# Side-chain replacements in a minibinder against a Pseudoxanthomonas monooxygenase

The target was the antibiotic biosynthesis monooxygenase from Pseudoxanthomonas.

Target sequence: MYPDTPPTSVSYRYGLATFIKVQEGARDAFIDVLGEVATVACQTPGCLDYIISLVPGEPHGVFVTEFWRSIDDQRGALHRPEIVALIERCSPLIDRVEQRALEPVA

Starting binder sequence: SKEERRKLKKVVLVALEYLEGVEKGEIEVDIFAFDDLKERAKKALGGEKVKSAKGRSILIRAALIATPEDKERIREEIKELRKKLKELQ

This is the structural model for those sequences.
Amino acid sequence: MYPDTPPTSVSYRYGLATFIKVQEGARDAFIDVLGEVATVACQTPGCLDYIISLVPGEPHGVFVTEFWRSIDDQRGALHRPEIVALIERCSPLIDRVEQRALEPVA
Amino acid sequence: SKEERRKLKKVVLVALEYLEGVEKGEIEVDIFAFDDLKERAKKALGGEKVKSAKGRSILIRAALIATPEDKERIREEIKELRKKLKELQ
């Protein structure tokens, strides 16, 4: 008699954690553009959360936490012309990007 | 301009070769992918940093796309970069 097989490890949710370090003096302008990204993302089917946070101790840092119904939904949003244009608009303000995919388990 | 088009072409090629390398398992991706892409582009430009918004956006997108857990996303971007390269030639 097997114990119950755990559910497949495939998550029906997909997450991204992105830390963005901006150029000195650019954080307010970057957050304005990123707010537009959040608006477009939240109107996209499959977006569960898109949260922009400041990181204590990081005066040039912005942290984005995204959760999506599926990886396919996030991929679709990333290709939207509005998102493409917003990334281009904020690209001069960005110094570093550090991103990690997340597999929600709870 | 012709010079900016030439520089942009080189940046597109850098991003394309990077993502092709990631897809083939020849390039190991970590959280510093954007720094890696900037250095590769700088080398391709004879030591000059990528300054244009279009050029930087191409490198940022490549870094964001280069997550090893979704190769379909990488393949889609490779296709888009090949298309862009043709338009610049």

Every structure and binding outcome here was predicted by computation, and none was measured.

## 1. D70N/E76K

In the starting binder, loop residue Asp70 and helix 4 residue Glu76 both formed salt bridges with target Arg75. Asp70 also touched target Ile71, and Glu76 hydrogen-bonded to target His79. Should the binder carry D70N/E76K, the prediction ran, its affinity would fall steeply. No reliable bound arrangement emerged. Removing two acidic partners of Arg75 while adding a positive charge was a plausible cause, and the starting design remained the current lead.

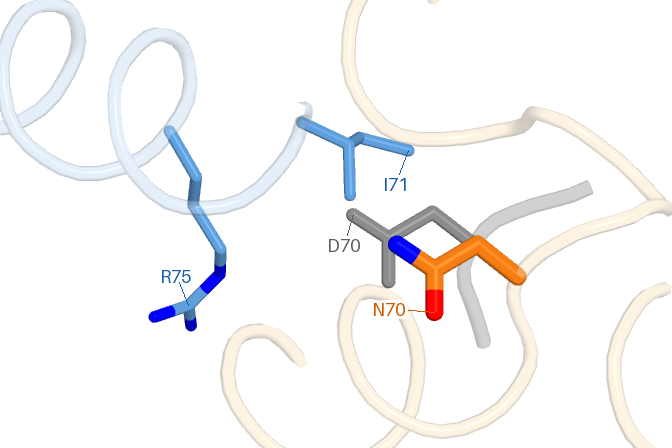
D70N beside target Ile71 and Arg75, with the old side chain gray, the new one orange and target residues blue. Throughout, dashed lines are the polar contacts of just the one model drawn; the discussion ignores those that don't recur across predictions.

## 2. D70R

This candidate reversed the charge of binder Asp70, the neighbor of target Ile71 and Arg75. All told, the D70R variant was predicted to bind far more weakly. Its placement was uncertain, but arginine may have been hard to accommodate in a patch already holding binder Arg73 and target Arg75.

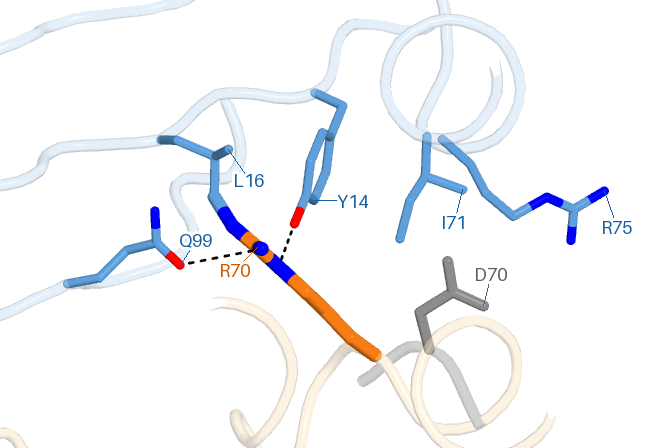
D70R with target Tyr14, Leu16, Ile71, Arg75 and Gln99.

## 3. R56H/E77N

Binder Arg56, in helix 3, hydrogen-bonded to the backbone of target Ser91 and Ile94, while Glu77, in helix 4, only grazed target His79. The R56H/E77N variant was one to drop, with much poorer predicted binding. No convincing complex was obtained. Histidine probably could not span the distance to those backbone groups, though its effect was not isolated.

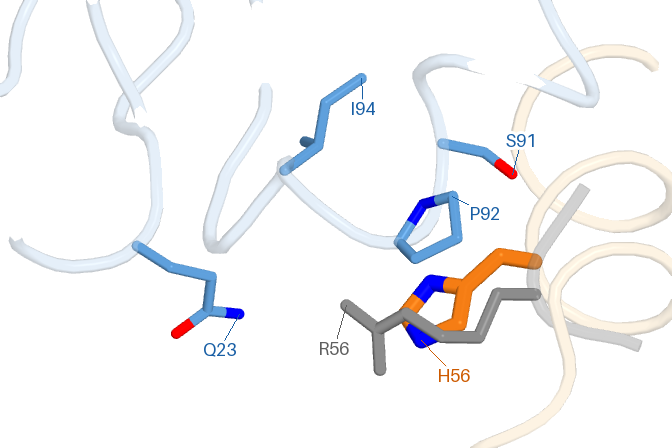
R56H with target Gln23, Ser91, Pro92 and Ile94.

## 4. R56M/E76D

Methionine removed the group through which binder Arg56 bonded to the target backbone, and aspartate shortened binder Glu76, the partner of target Arg75 and His79. R56M/E76D merited a look because it impaired predicted binding despite preserving the acid. The geometry was unresolved, so either lost hydrogen bonds or shorter reach could have been responsible.

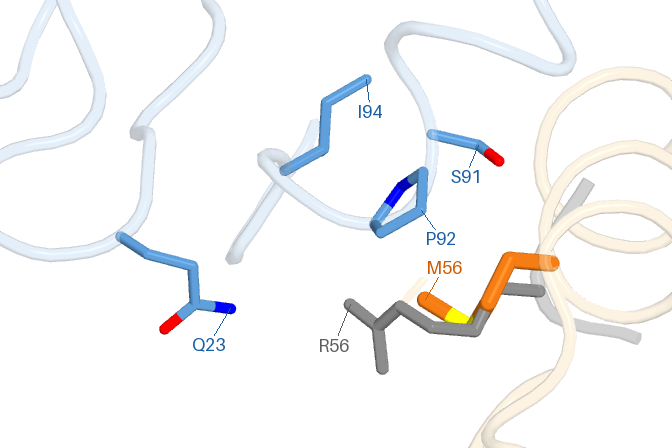
R56M with target Gln23, Ser91, Pro92 and Ile94.

## 5. R73D

Binder Arg73, in helix 4, hydrogen-bonded to target Gln74 and lay against target Arg75. Predicted affinity for the R73D variant went up sharply, making it the current lead.

Asp73 still lay against Arg75, but now formed a salt bridge with it and a hydrogen bond to target His79. Turning repulsion into attraction was the likely benefit. Farther away, binder Ile31 left target Glu98 for Gln99 and Arg100, gaining a main-chain hydrogen bond with Gln99.

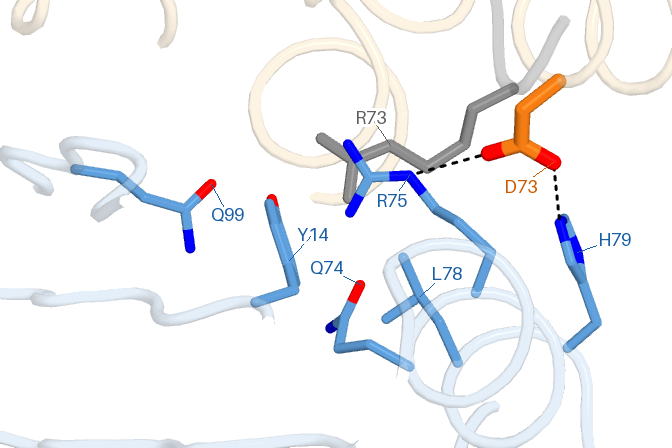
R73D with target residues including Gln74, Arg75 and His79.

## 6. I31K

Binder loop residue Ile31 rested on target Gln99 and Arg100, its backbone paired with that of Gln99. Should the binder carry I31K, its affinity was expected to fall. Lys31 lost those contacts and brought a positive charge close to Arg100, which probably pushed the loop away from the target strand.

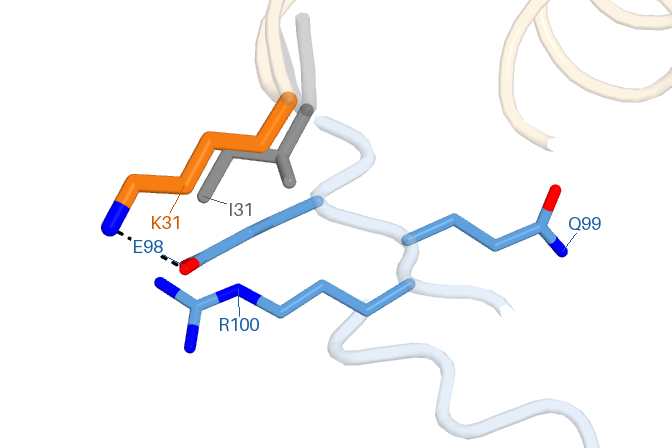
I31K with target Glu98, Gln99 and Arg100.

## 7. R56T

In the current lead, binder Arg56 leaned on target Ser91 and bonded to the backbone of Ser91 and Ile94. All told, the R56T variant bound far more weakly in the prediction. Thr56 kept only the packing against Ser91, and binder Ile60 lost touch with target Ile94. The short, branched threonine apparently offered too little nonpolar surface to make up for the hydrogen bonds.

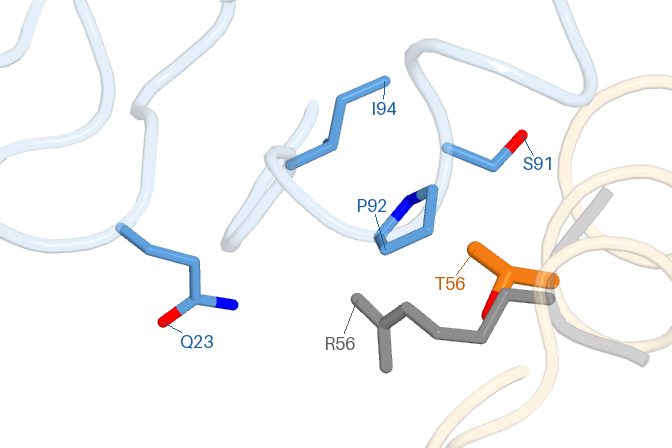
R56T with target Gln23, Ser91, Pro92 and Ile94.

## 8. I31T/R56S

Small polar residues replaced binder Ile31, beside target Gln99 and Arg100, and binder Arg56, beside target Ser91 and Ile94. The I31T/R56S variant was set aside: predicted binding was worse. Thr31 preserved the isoleucine's contacts, whereas Ser56 lost both hydrogen bonds. That pointed toward position 56, without establishing it as the cause.

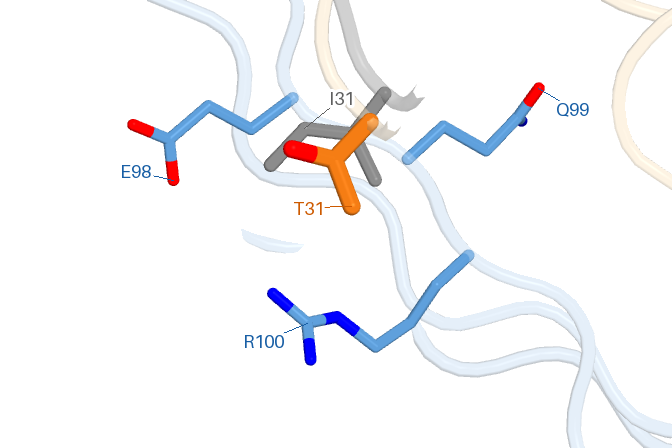
I31T with target Glu98, Gln99 and Arg100.

## 9. I31R/F32R/S57D/D73L

Binder loop residues Ile31 and Phe32 covered target Glu98 through Arg100. Ser57, in helix 3, touched target Ile87 and Glu88, and Asp73 engaged target Arg75 and His79. I31R/F32R/S57D/D73L was notable for severely impairing predicted binding. The binder found no dependable position. Possible causes included the loss of the Asp73 salt bridge and two like-charge pairings, Arg31 with target Arg100 and Asp57 with target Glu88.

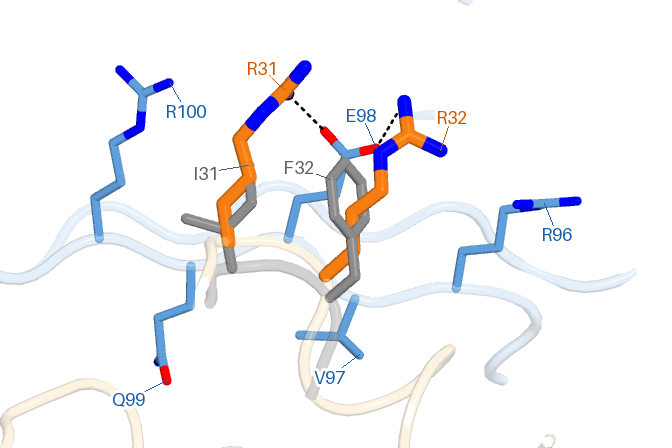
I31R and F32R with target Arg96 through Arg100.

## 10. I65L

Binder Ile65, in helix 3, made only glancing contact with target Arg75, Leu78 and His79. Predicted affinity for the I65L variant stayed about the same, and the replacement was not kept. Leu65 settled against Leu78, and binder Thr67 gained a hydrogen bond to Arg75. Exchanging similar hydrophobic residues at the rim seemed to matter little, despite the added contacts.

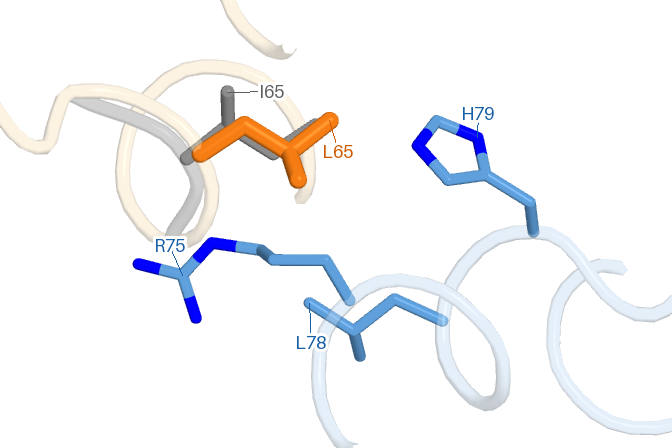
I65L with target Arg75, Leu78 and His79.

## 11. D73E

This replacement added a methylene to binder Asp73, which paired with target Arg75 and hydrogen-bonded to target His79. Should the binder carry D73E, its affinity was predicted to decline. Glu73 still touched Arg75 but made neither polar interaction, suggesting that the carboxylate's position mattered along with its charge.

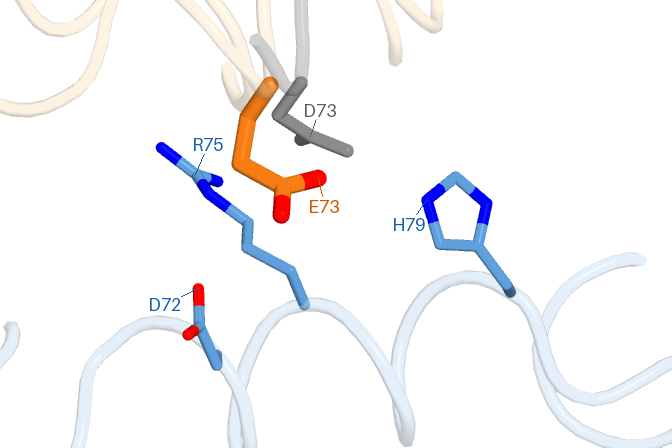
D73E with target Asp72, Arg75 and His79.

## 12. F32L/L64M

Binder Phe32 lay against target Glu98, and Leu64, in helix 3, against target Leu78. All told, the F32L/L64M variant was computed to bind more weakly. Both contacts survived and the Met64 backbone bonded to target Arg75, although binder Ile60 parted from target Ile94. These changes did not clearly explain the decline.

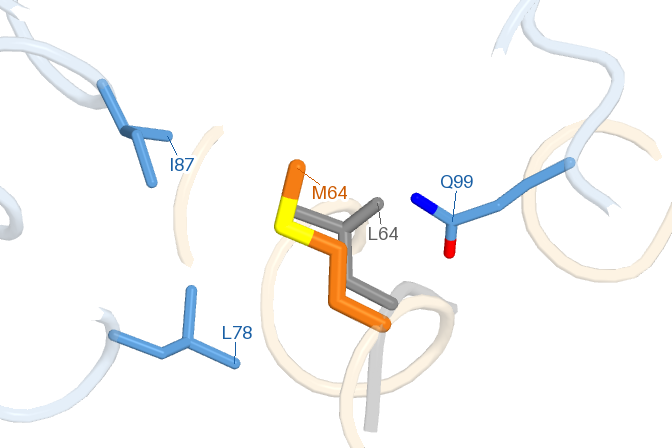
L64M with target Leu78, Ile87 and Gln99.

## 13. R56L/E77Q

Leucine replaced binder Arg56, the hydrogen-bond donor to target Ser91 and Ile94, and glutamine neutralized binder Glu77 at the edge of target His79. The R56L/E77Q variant was a keeper, with better predicted binding, and became the current lead.

Leu56 rested on Ser91, Gln77 made firmer contact with His79, and the backbone of binder Leu64 bonded to target Arg75. Leucine may have compensated for the missing hydrogen bonds by burying more nonpolar surface than threonine or serine could, but neither replacement was tested alone.

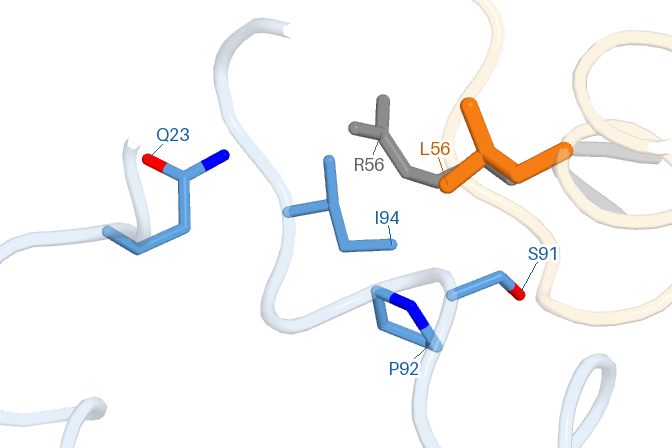
R56L with target Gln23, Ser91, Pro92 and Ile94.

## 14. I31P/L64M/D70K/Q77E

Binder Ile31 contacted target Gln99 and Arg100, Leu64 met target Arg75 and Leu78, and Gln77 touched target His79. Binder Asp70, still against target Ile71, now lacked its original salt bridge and sat near the like-charged target Asp72. I31P/L64M/D70K/Q77E deserved attention because it improved predicted binding, and it became the current lead.

Pro31 kept the main-chain bond to Gln99, as proline can through its carbonyl. Met64 reached target Ile87 as well as Leu78, Lys70 formed a salt bridge with Asp72, and Glu77 made no lasting contact. Better charge pairing and broader hydrophobic contact may together have outweighed the costs to binder Asp73, which lost His79 and came near Asp72.

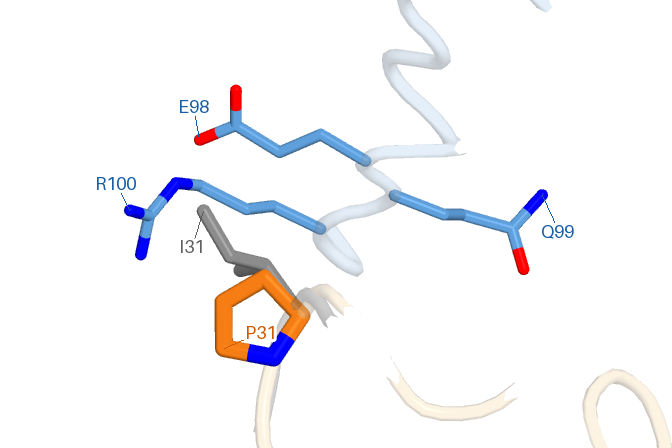
I31P with target Glu98, Gln99 and Arg100.

## 15. R61F

Binder Arg61, in helix 3, hydrogen-bonded to target His79 and to the backbone of target Leu78. Predicted affinity for the R61F variant went down sharply. The binder shifted, placing Phe61 against target Ile71, Arg75 and Leu78, while binder Pro31 and Phe34 lost packing contacts. Arginine's hydrogen bonds, which a phenyl ring cannot reproduce, probably held the interface in register.

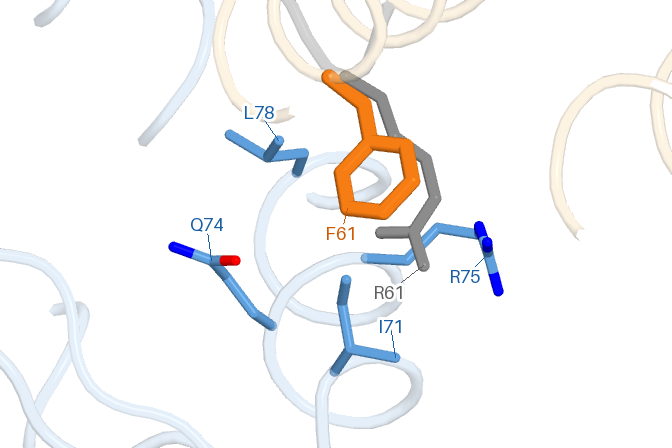
R61F with target Ile71, Gln74, Arg75 and Leu78, the old binder superimposed on the new pose.

## 16. F34M/D35E

In binder helix 2, Phe34 covered target Ile94 and Val97, while Asp35 formed a salt bridge with target Arg96 and bonded to the Val97 backbone. Should the binder carry F34M/D35E, a large fall in affinity was expected. Met34 touched Arg96 and Val97, Glu35 merely brushed Arg96, and binder Pro31 lost its bond to target Gln99. Preserving hydrophobicity and charge appeared insufficient when side-chain shape changed.

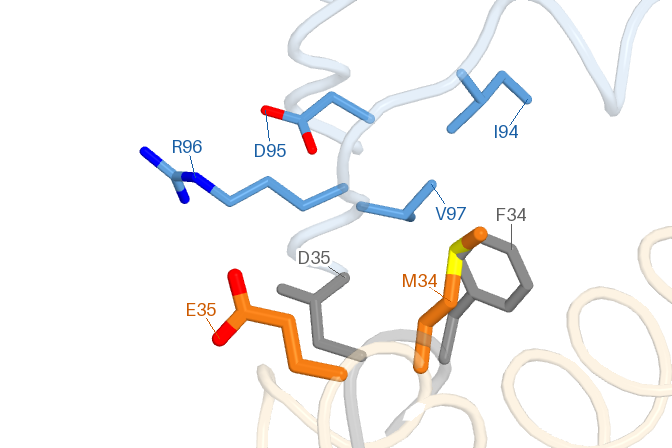
F34M and D35E with target Ile94, Asp95, Arg96 and Val97.

## 17. S57N/M64K

Binder Ser57 adjoined target Glu88, and the Met64 side chain lay across target Leu78 and Ile87. All told, the S57N/M64K variant was predicted to bind much more weakly. No trustworthy complex resulted. A lysine charge on that hydrophobic patch was a likely penalty, though the bulkier Asn57 could have contributed.

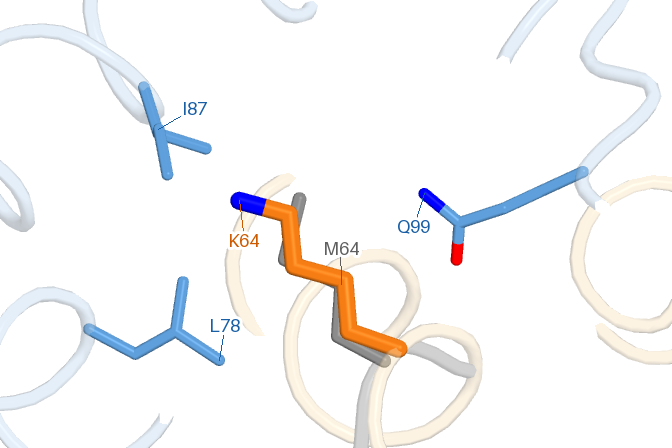
M64K with target Leu78, Ile87 and Gln99, the variant superimposed on the earlier design's pose.

## 18. R61E

This candidate reversed the charge of binder Arg61, the partner of target Leu78 and His79. The R61E variant was one to discard, with far weaker predicted binding. It could not be placed with confidence. A glutamate carboxylate cannot donate a hydrogen bond to a backbone carbonyl, so it probably lacked the same anchor as phenylalanine.

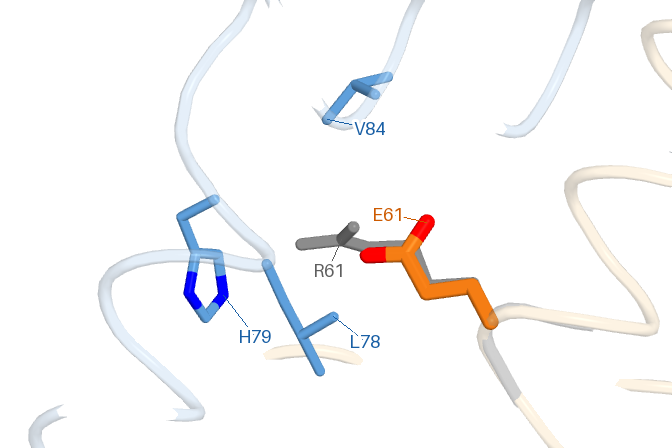
R61E with target Leu78, His79 and Val84, the variant superimposed on the earlier design's pose.

## 19. P31S/K49D/A53K/L56R

Binder Pro31 contacted target Gln99 and Arg100, whereas loop residue Lys49 had no consistent partner. In binder helix 3, Ala53 and Leu56 met target Ser91 and Pro92, with Ala53 also touching target Glu88. P31S/K49D/A53K/L56R was instructive because it greatly impaired predicted binding.

Arg56 regained its backbone hydrogen bonds, and new salt bridges appeared elsewhere. However, Ser31 no longer rested on Arg100, Lys53 did not pack against Glu88, and the binder lost hydrogen bonds to target Arg75 and its salt bridge to target Asp72. The losses presumably dominated, but no single replacement could be blamed.

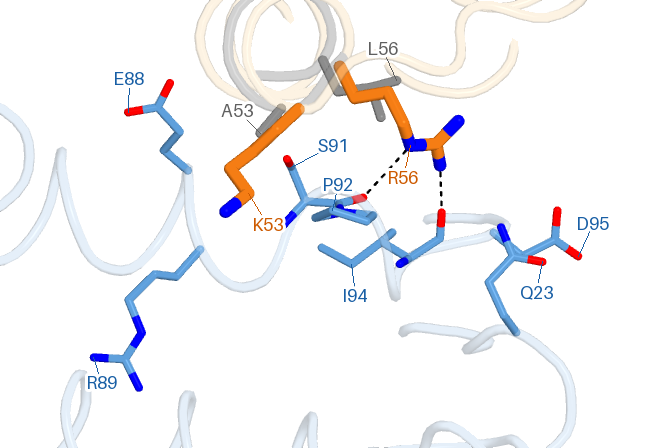
A53K and L56R with target residues including Glu88, Ser91, Pro92 and Ile94.

## The resulting design and the target's preferences

Candidate 14 ranked best overall, with far stronger predicted binding than the start and a confidently modelled interface. It carried I31P/R56L/L64M/D70K/R73D, position 77 having returned to glutamate.

Final binder sequence: SKEERRKLKKVVLVALEYLEGVEKGEIEVDPFAFDDLKERAKKALGGEKVKSAKGLSILIRAAMIATPEKKEDIREEIKELRKKLKELQ

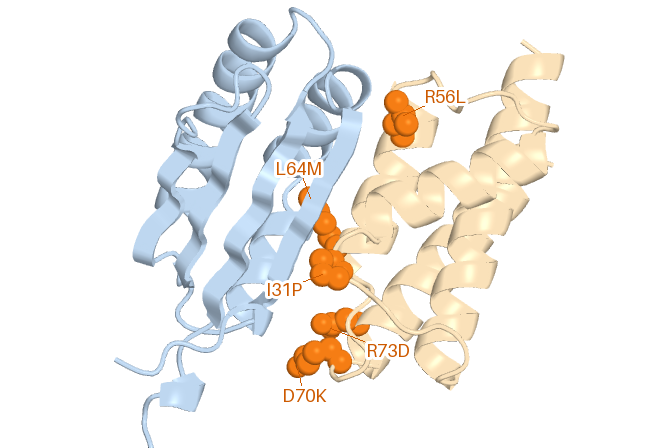
The whole final complex, with the target pale blue, the binder pale orange and side chains that differ from the start as orange spheres.

Along the target's helices, the predictions favored aspartate at binder position 73, facing target Arg75, and arginine at 61, bonding to target Leu78 and His79. Single replacements supported both. With support only from combined replacements, they also favored leucine at 56 against target Ser91 and Pro92, methionine at 64 across target Leu78 and Ile87, and lysine at 70 beside target Asp72 once binder Asp73 was present.

Along the target's strands, the favored binder used proline or isoleucine at 31 to pair with the backbone of target Gln99. It retained Phe32 on target Glu98, Phe34 on target Ile94 and Val97, and Asp35 beside target Arg96.

The predictions disfavored positive charge at binder positions 31 and 73, small polar residues at 56, and loss of the hydrogen-bond donor at 61. They also disfavored lengthening the acid at 73 and, less certainly, lengthening it at 35 or placing a charge at 64.